# Fitting a nanobody to the helices and strands of a UPF0102 protein

A surface that mixes hydrocarbon with charge poses a chemical problem: a binder must cover the nonpolar groups without cutting the polar ones off from water or a partner. The site studied here, on the bacterial UPF0102 protein GXX51_04460, set isoleucine, leucine and phenylalanine beside arginine and lysine. The binder was a 122-residue nanobody. All structures and binding outcomes below were computed, and none was measured.

Target sequence: MTASSKNLGAQGEELAARYLSACGYVILERNYRSPGGEIDIIAQDGAATCFIEVKTRRSLAYGQPGEHITREKRRRIIRSAISYLSKRGAAAATRACRFDVVYVIFDGATPGDEPRIELVRNAFTL

Starting nanobody: QVQLVESGGGLVQAGGSLRLSCAASGRGFSIVESGWFRQAPGKERDIVAAISGSGGNTYYADSVKGRFTISRDNAKNTVYLQMNSLKPEDTAVYYCNAFLRARSGGDPYLSWGQGTQVTVSS

Predicted starting complex, target first:
Amino acid sequence: MTASSKNLGAQGEELAARYLSACGYVILERNYRSPGGEIDIIAQDGAATCFIEVKTRRSLAYGQPGEHITREKRRRIIRSAISYLSKRGAAAATRACRFDVVYVIFDGATPGDEPRIELVRNAFTL
Amino acid sequence: QVQLVESGGGLVQAGGSLRLSCAASGRGFSIVESGWFRQAPGKERDIVAAISGSGGNTYYADSVKGRFTISRDNAKNTVYLQMNSLKPEDTAVYYCNAFLRARSGGDPYLSWGQGTQVTVSS
């Protein structure tokens, strides 16, 4: 169960990345870690640099799309975004930023069912 | 157009103290979150400390916890970094940043200052 949950998250992130690419995003980095937190996917969508959280659920029993991102999680994402931007130089750090969420829901009873994917652009601002 | 101006850097001996200031100039903006980063020669720019807007939430990198204090004066739109018990490894260019929101609306954006040099001699 626990090992399955970790494998499900990796599957969810891969599917999210493919979905974002199909939506016209250009994937820049995945699994970015910094002292202040982590970001699942960093991508370009037009002029905006997007910092993307992937939320993967196995079942509809107790998980729902639109699930809240806590204030603490938002702060960690923001701090990691700032860390990422700082590596690209000061001029690049003044570009537009956006925070998106991708929900990946594996709700089928059989192993072959495709998950439902929901992209929420501008999922939060602070 | 918001400008961030750092000040307070300089040369100090190990064990000494410095206070950095970051003043935001301009009208029609509020600061959502701000912080300090530093970049030593040949290294990446790393977070030092951060402070939320009016919420009073702070964050410190492990390497500075207990020695550095971030604070803000909302009336002056200024963020401070008090640096005590300085070590040679604290030598870096210190940059402030602010995540800004225009009062007219729109997406927030990140702005940086130009940096101030801190040199800690052994």

Residues are numbered sequentially along each chain, not by an antibody scheme. In the starting model, the binder's framework residues F37, I47 and W112 lay against the target helix bearing R79, I82 and S86, while binder E44 formed a salt bridge with target K87. The binder's CDR3 loop reached the same helix and a strand bearing target C97 and F99. Each mutant was made from, and compared with, the best design so far, called the baseline.

## 1. P108G

When P108G was put into the binder, predicted affinity for the target rose. This CDR3 proline had only grazed target C97, whereas glycine formed a backbone-to-backbone hydrogen bond with it. Proline lacks an amide hydrogen and restricts the chain, so removing it probably let the loop pair with the target strand. Binder E33 also gained contact with target R79. The mutant became the baseline.

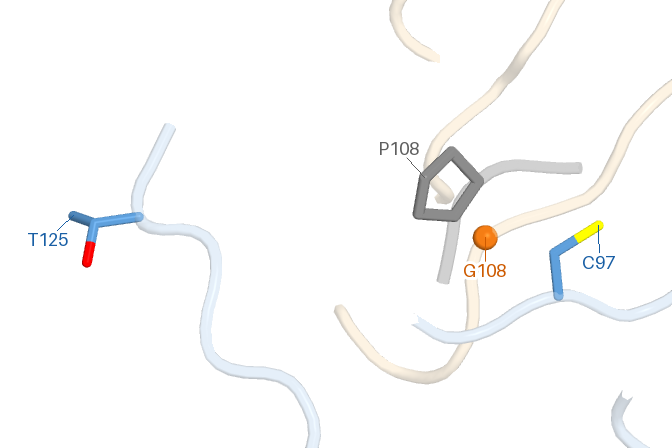
P108G beside target C97 and T125, with the old side chain in gray, the new one in orange and target residues in blue. Each close-up shows one of several predicted models, with close polar atoms joined by dashes; only those that persist from model to model count as bonds in the text.

## 2. D107Y

D107Y appeared to leave predicted affinity higher. The CDR3 aspartate had made only glancing contact with target A48, C97, R98 and N122. Tyrosine packed against A48, A96 and R98, and neighboring binder Y109 gained contact with target R95 and A96. A broad ring plausibly covered the alanine methyl groups and the arginine side chain better than a short carboxylate could. The edit was carried forward.

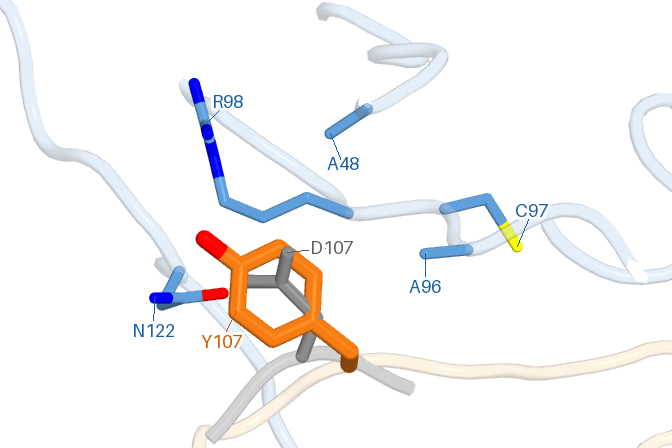
D107Y with target A48, A96, C97, R98 and N122.

## 3. F99Y

Once F99Y was made, the modelled interaction was severely undermined. The binder's phenylalanine, in CDR3, had rested on target I78, I82, C97 and F99. Tyrosine kept most of these partners but lost I82. Its hydroxyl was probably costly to accommodate in such nonpolar surroundings, and the baseline was kept.

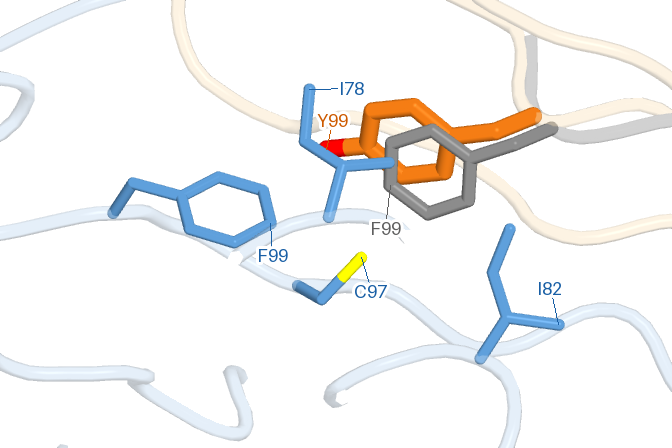
Binder edit F99Y with target I78, I82, C97 and F99.

## 4. F99H

In terms of predicted binding, F99H was a large step backward from the baseline. No reliable binding geometry emerged, so the histidine's contacts could not be assessed. Like tyrosine, it brought polar atoms to a position facing target I78, I82 and F99, which suggested that an aromatic ring alone was not enough. The edit was dropped.

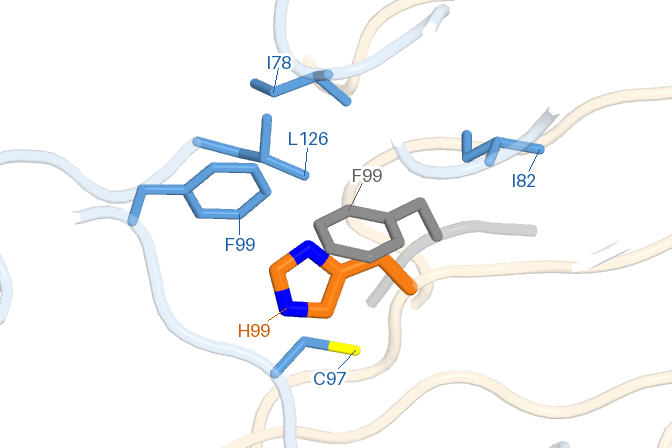
Binder edit F99H with target I78, I82, C97, F99 and L126.

## 5. Y107I

The Y107I mutant was predicted to bind the target much more loosely. Isoleucine still touched target A96 and R98 but no longer reached A48, and binder Y109 lost target R95. A new backbone hydrogen bond from binder L110 to R95 did not compensate. A short, branched side chain seemed a poor substitute for the long, flat tyrosine, which was retained.

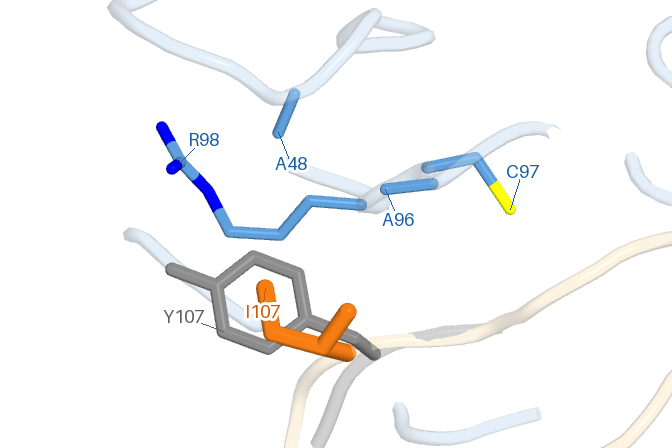
Y107I with target A48, A96, C97 and R98.

## 6. L110R

When L110R was introduced, predicted affinity fell sharply. The CDR3 leucine had packed against I82 and L85 on the target helix, and with arginine the complex could not be modelled with confidence. A likely cause was the cost of pressing a charged group onto hydrocarbon that offered no counter-charge. Leucine stayed.

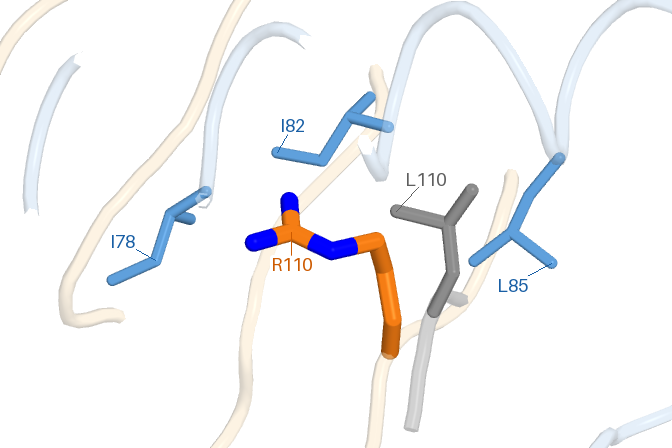
L110R, overlaid on the earlier design's pose, with target I78, I82 and L85.

## 7. Y109D

Y109D seemed to leave predicted affinity far lower. This CDR3 tyrosine had lain along the target loop formed by T94, R95 and A96, and the mutant gave no dependable pose. Although a nearby arginine might look inviting for an aspartate, the loss of a large packing surface probably mattered more. The baseline was unchanged.

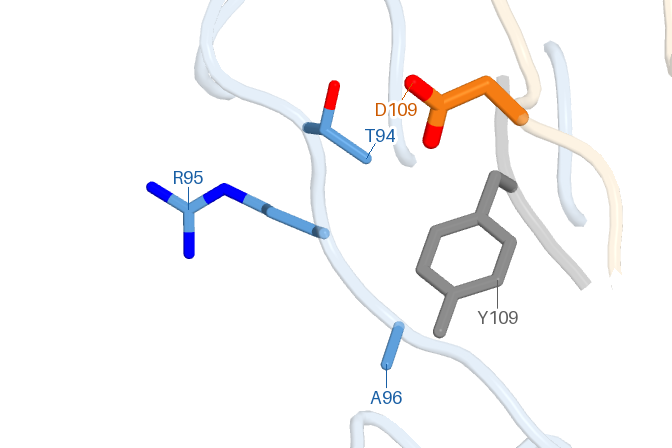
Y109D, overlaid on the earlier design's pose, with target T94, R95 and A96.

## 8. Y107F

Once Y107F was made, the predicted interaction was weakened. Phenylalanine held on to target A48 and R98 but lost A96, and binder Y109 lost both R95 and A96. The hydroxyl may have helped seat this part of the loop, although no hydrogen bond to it was identified. The loss was milder than with isoleucine, consistent with a benefit from the ring itself. Tyrosine was again retained.

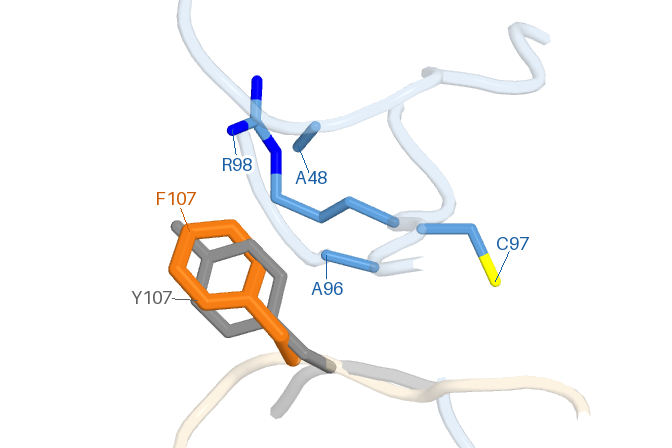
Y107F with target A48, A96, C97 and R98.

## 9. F99L

For predicted binding, F99L was an improvement over the baseline. Leucine packed against target I82 and F99 but gave up I78 and C97, while binder V32 came into contact with I78. The shorter reach did not by itself explain the gain. Set beside tyrosine and histidine, however, the result suggested that the position needed a nonpolar side chain and that a compact one fitted better. This mutant became the baseline.

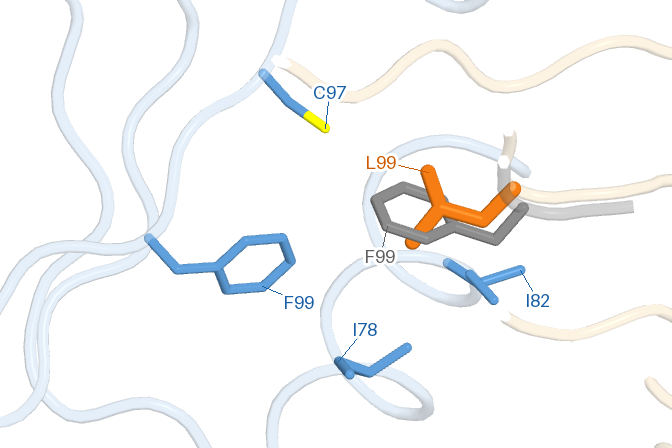
Binder edit F99L with target I78, I82, C97 and F99.

## 10. E33D

With E33D in place, the binder was expected to hold the target far more loosely. The CDR1 glutamate had packed against target R79 and I82 and formed a salt bridge with R79. The aspartate mutant could not be placed on the target with confidence. Aspartate has the same charge but is one methylene shorter, so reach was probably essential. The edit was discarded.

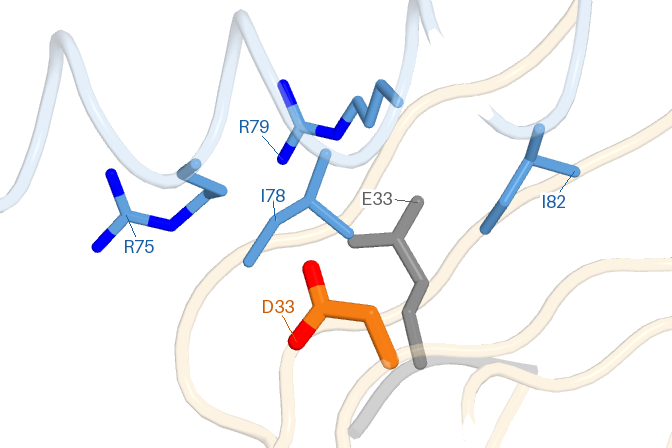
E33D with target R75, I78, R79 and I82.

## 11. Y109L

When Y109L was put into the binder, predicted affinity held about level. Tyrosine had touched target A96 in this baseline, and leucine touched both T94 and A96. Binder D46 gained a salt bridge with target K87, and binder L110 a backbone hydrogen bond with R95, but binder Y107 lost A96 and V32 lost I78. These shifts may have offset one another. Unlike aspartate, leucine was tolerated here, but it was not carried forward.

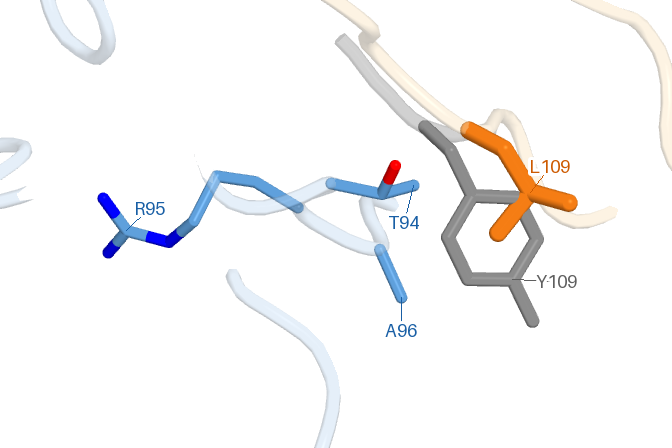
Y109L with target T94, R95 and A96.

## 12. G108Y

G108Y appeared to leave computed affinity higher. Tyrosine preserved glycine's backbone hydrogen bond with target C97 and added packing against target C97 and F99. Binder L99 also gained target I78, which V32 relinquished. The earlier benefit of glycine therefore probably came from removing proline and not from being small, since there was room for a ring. The mutant became the baseline.

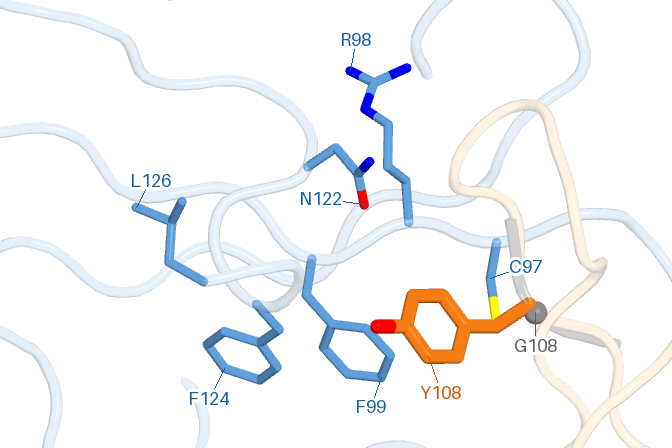
G108Y with target C97, R98, F99, N122, F124 and L126.

## 13. S52N

Once S52N was made, the modelled interaction remained much as in the baseline. Serine and asparagine alike only brushed target R75 and R79 from this CDR2 position. Binder N57 gained a hydrogen bond to R75 without evident benefit, perhaps because water competes well for polar groups at an interface's edge. Serine was kept.

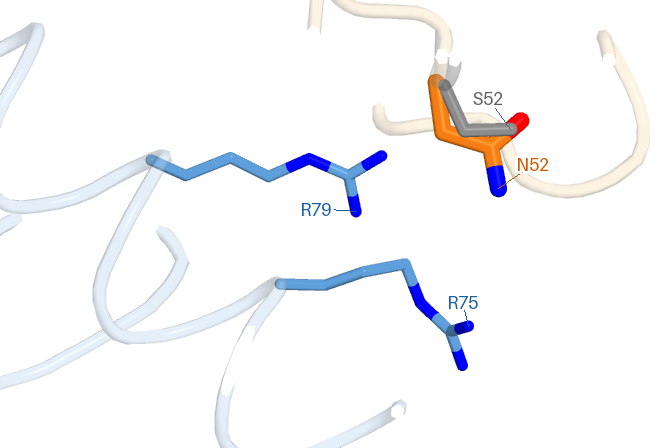
S52N with target R75 and R79.

## 14. Y107T

In terms of predicted binding, Y107T was a step backward. Threonine touched only target A96, giving up A48 and R98, and binder L99 lost target I82. A hydroxyl on a short side chain apparently could not replace tyrosine's span. The contacts did not explain why the penalty was milder than for isoleucine, which had been tested on an earlier baseline. The edit was not kept.

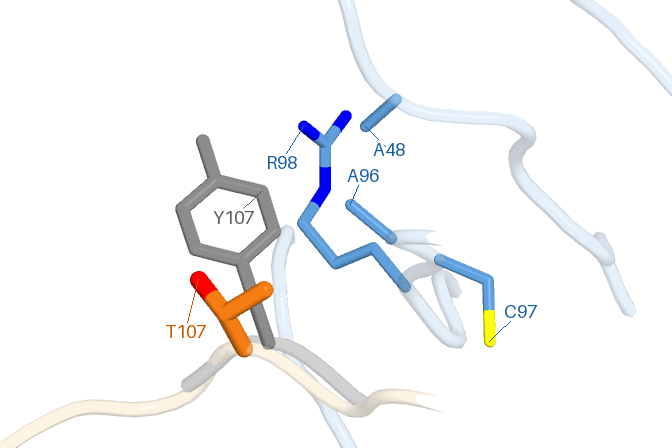
Y107T with target A48, A96, C97 and R98.

## 15. Y109L

The Y109L mutant, now made alongside binder Y108, was predicted to bind more loosely. Tyrosine had packed against target R95 and A96, whereas leucine lay against T94 and A96. Binder L99 lost target I82, and new hydrogen bonds from the backbone of binder G106 and L110 did not make up the difference. The same edit had been neutral before, so its effect seemed to depend on the neighboring residue. Tyrosine stayed.

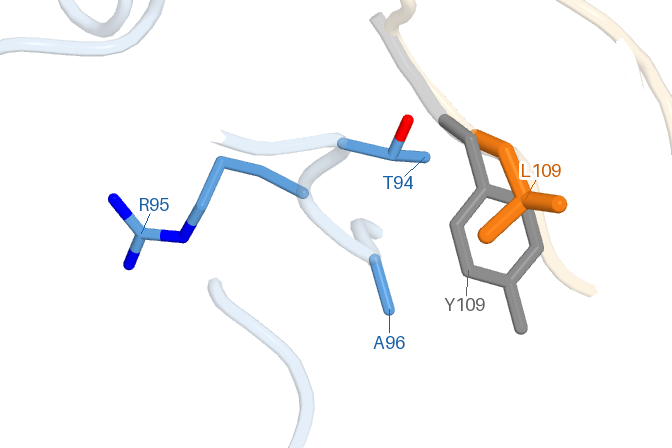
Y109L with target T94, R95 and A96.

## 16. R101Y

When R101Y was introduced, predicted affinity held roughly steady. The CDR3 arginine had scarcely met target N122 and T125. Tyrosine packed against T125, and the backbone of binder G106 formed a hydrogen bond to N122. These contacts were perhaps too peripheral to matter, and the baseline stood.

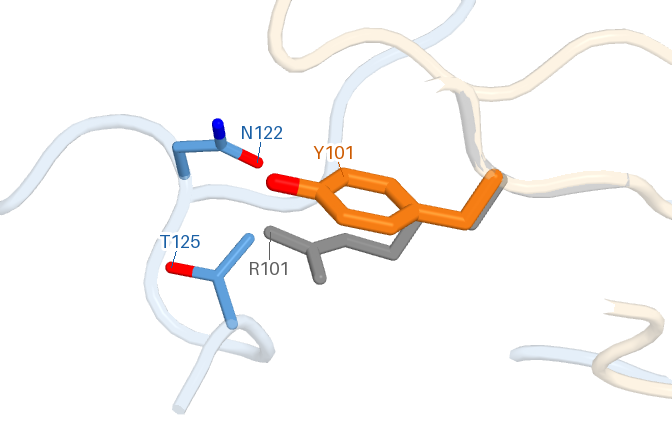
R101Y with target N122 and T125.

## 17. N57K

N57K seemed to leave predicted affinity about where it was. The CDR2 asparagine had packed against target R75 and hydrogen-bonded to R79, and lysine kept only the R75 contact. Binder E33 also lost its salt bridge with R79, and binder L99 lost target I82. The contacts did not explain why these losses cost so little, but they cautioned against attributing the E33D result to the salt bridge alone. The edit was not retained.

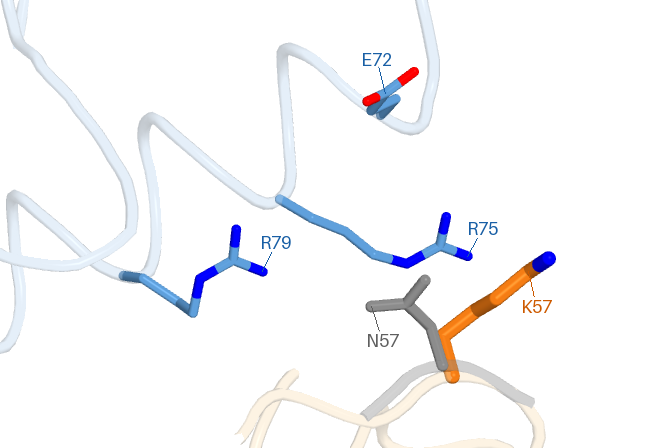
N57K with target E72, R75 and R79.

## What the predictions favored at this site

The best design was mutant 12, which differed from the start by F99L, D107Y and P108Y, the last reached by way of glycine. It was predicted to bind far better than the starting nanobody, and its interface was modelled with confidence.

Final nanobody: QVQLVESGGGLVQAGGSLRLSCAASGRGFSIVESGWFRQAPGKERDIVAAISGSGGNTYYADSVKGRFTISRDNAKNTVYLQMNSLKPEDTAVYYCNALLRARSGGYYYLSWGQGTQVTVSS

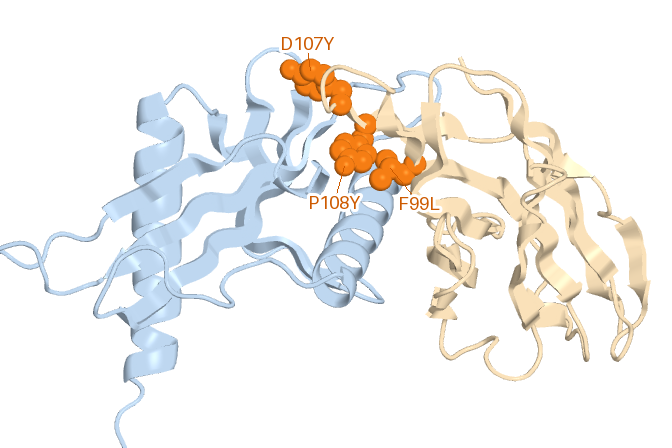
The final complex, with the target in pale blue, the binder in pale orange and the side chains that differ from the start as orange spheres.

The predictions favored nonpolar side chains over the patch formed by target I78, I82, L85 and F99, supplied by leucines at binder positions 99 and 110. Along the adjoining strand and loop they favored a run of tyrosines. Binder Y107 spanned target A48, A96 and R98, Y108 paired its backbone with C97 while covering target F99, and Y109 rested on R95 and A96.

On the helix, binder position 33 favored the full length of glutamate, reaching target R79 and I82. Framework F37, E44 and W112 also met this helix but were never varied. Edits at binder positions 52, 57 and 101 made little predicted difference.

The choices to avoid, by these predictions, were polar rings at binder position 99, arginine at 110, proline at 108, aspartate at 33 or 109, and smaller replacements for tyrosine at 107 or, once Y108 was present, at 109.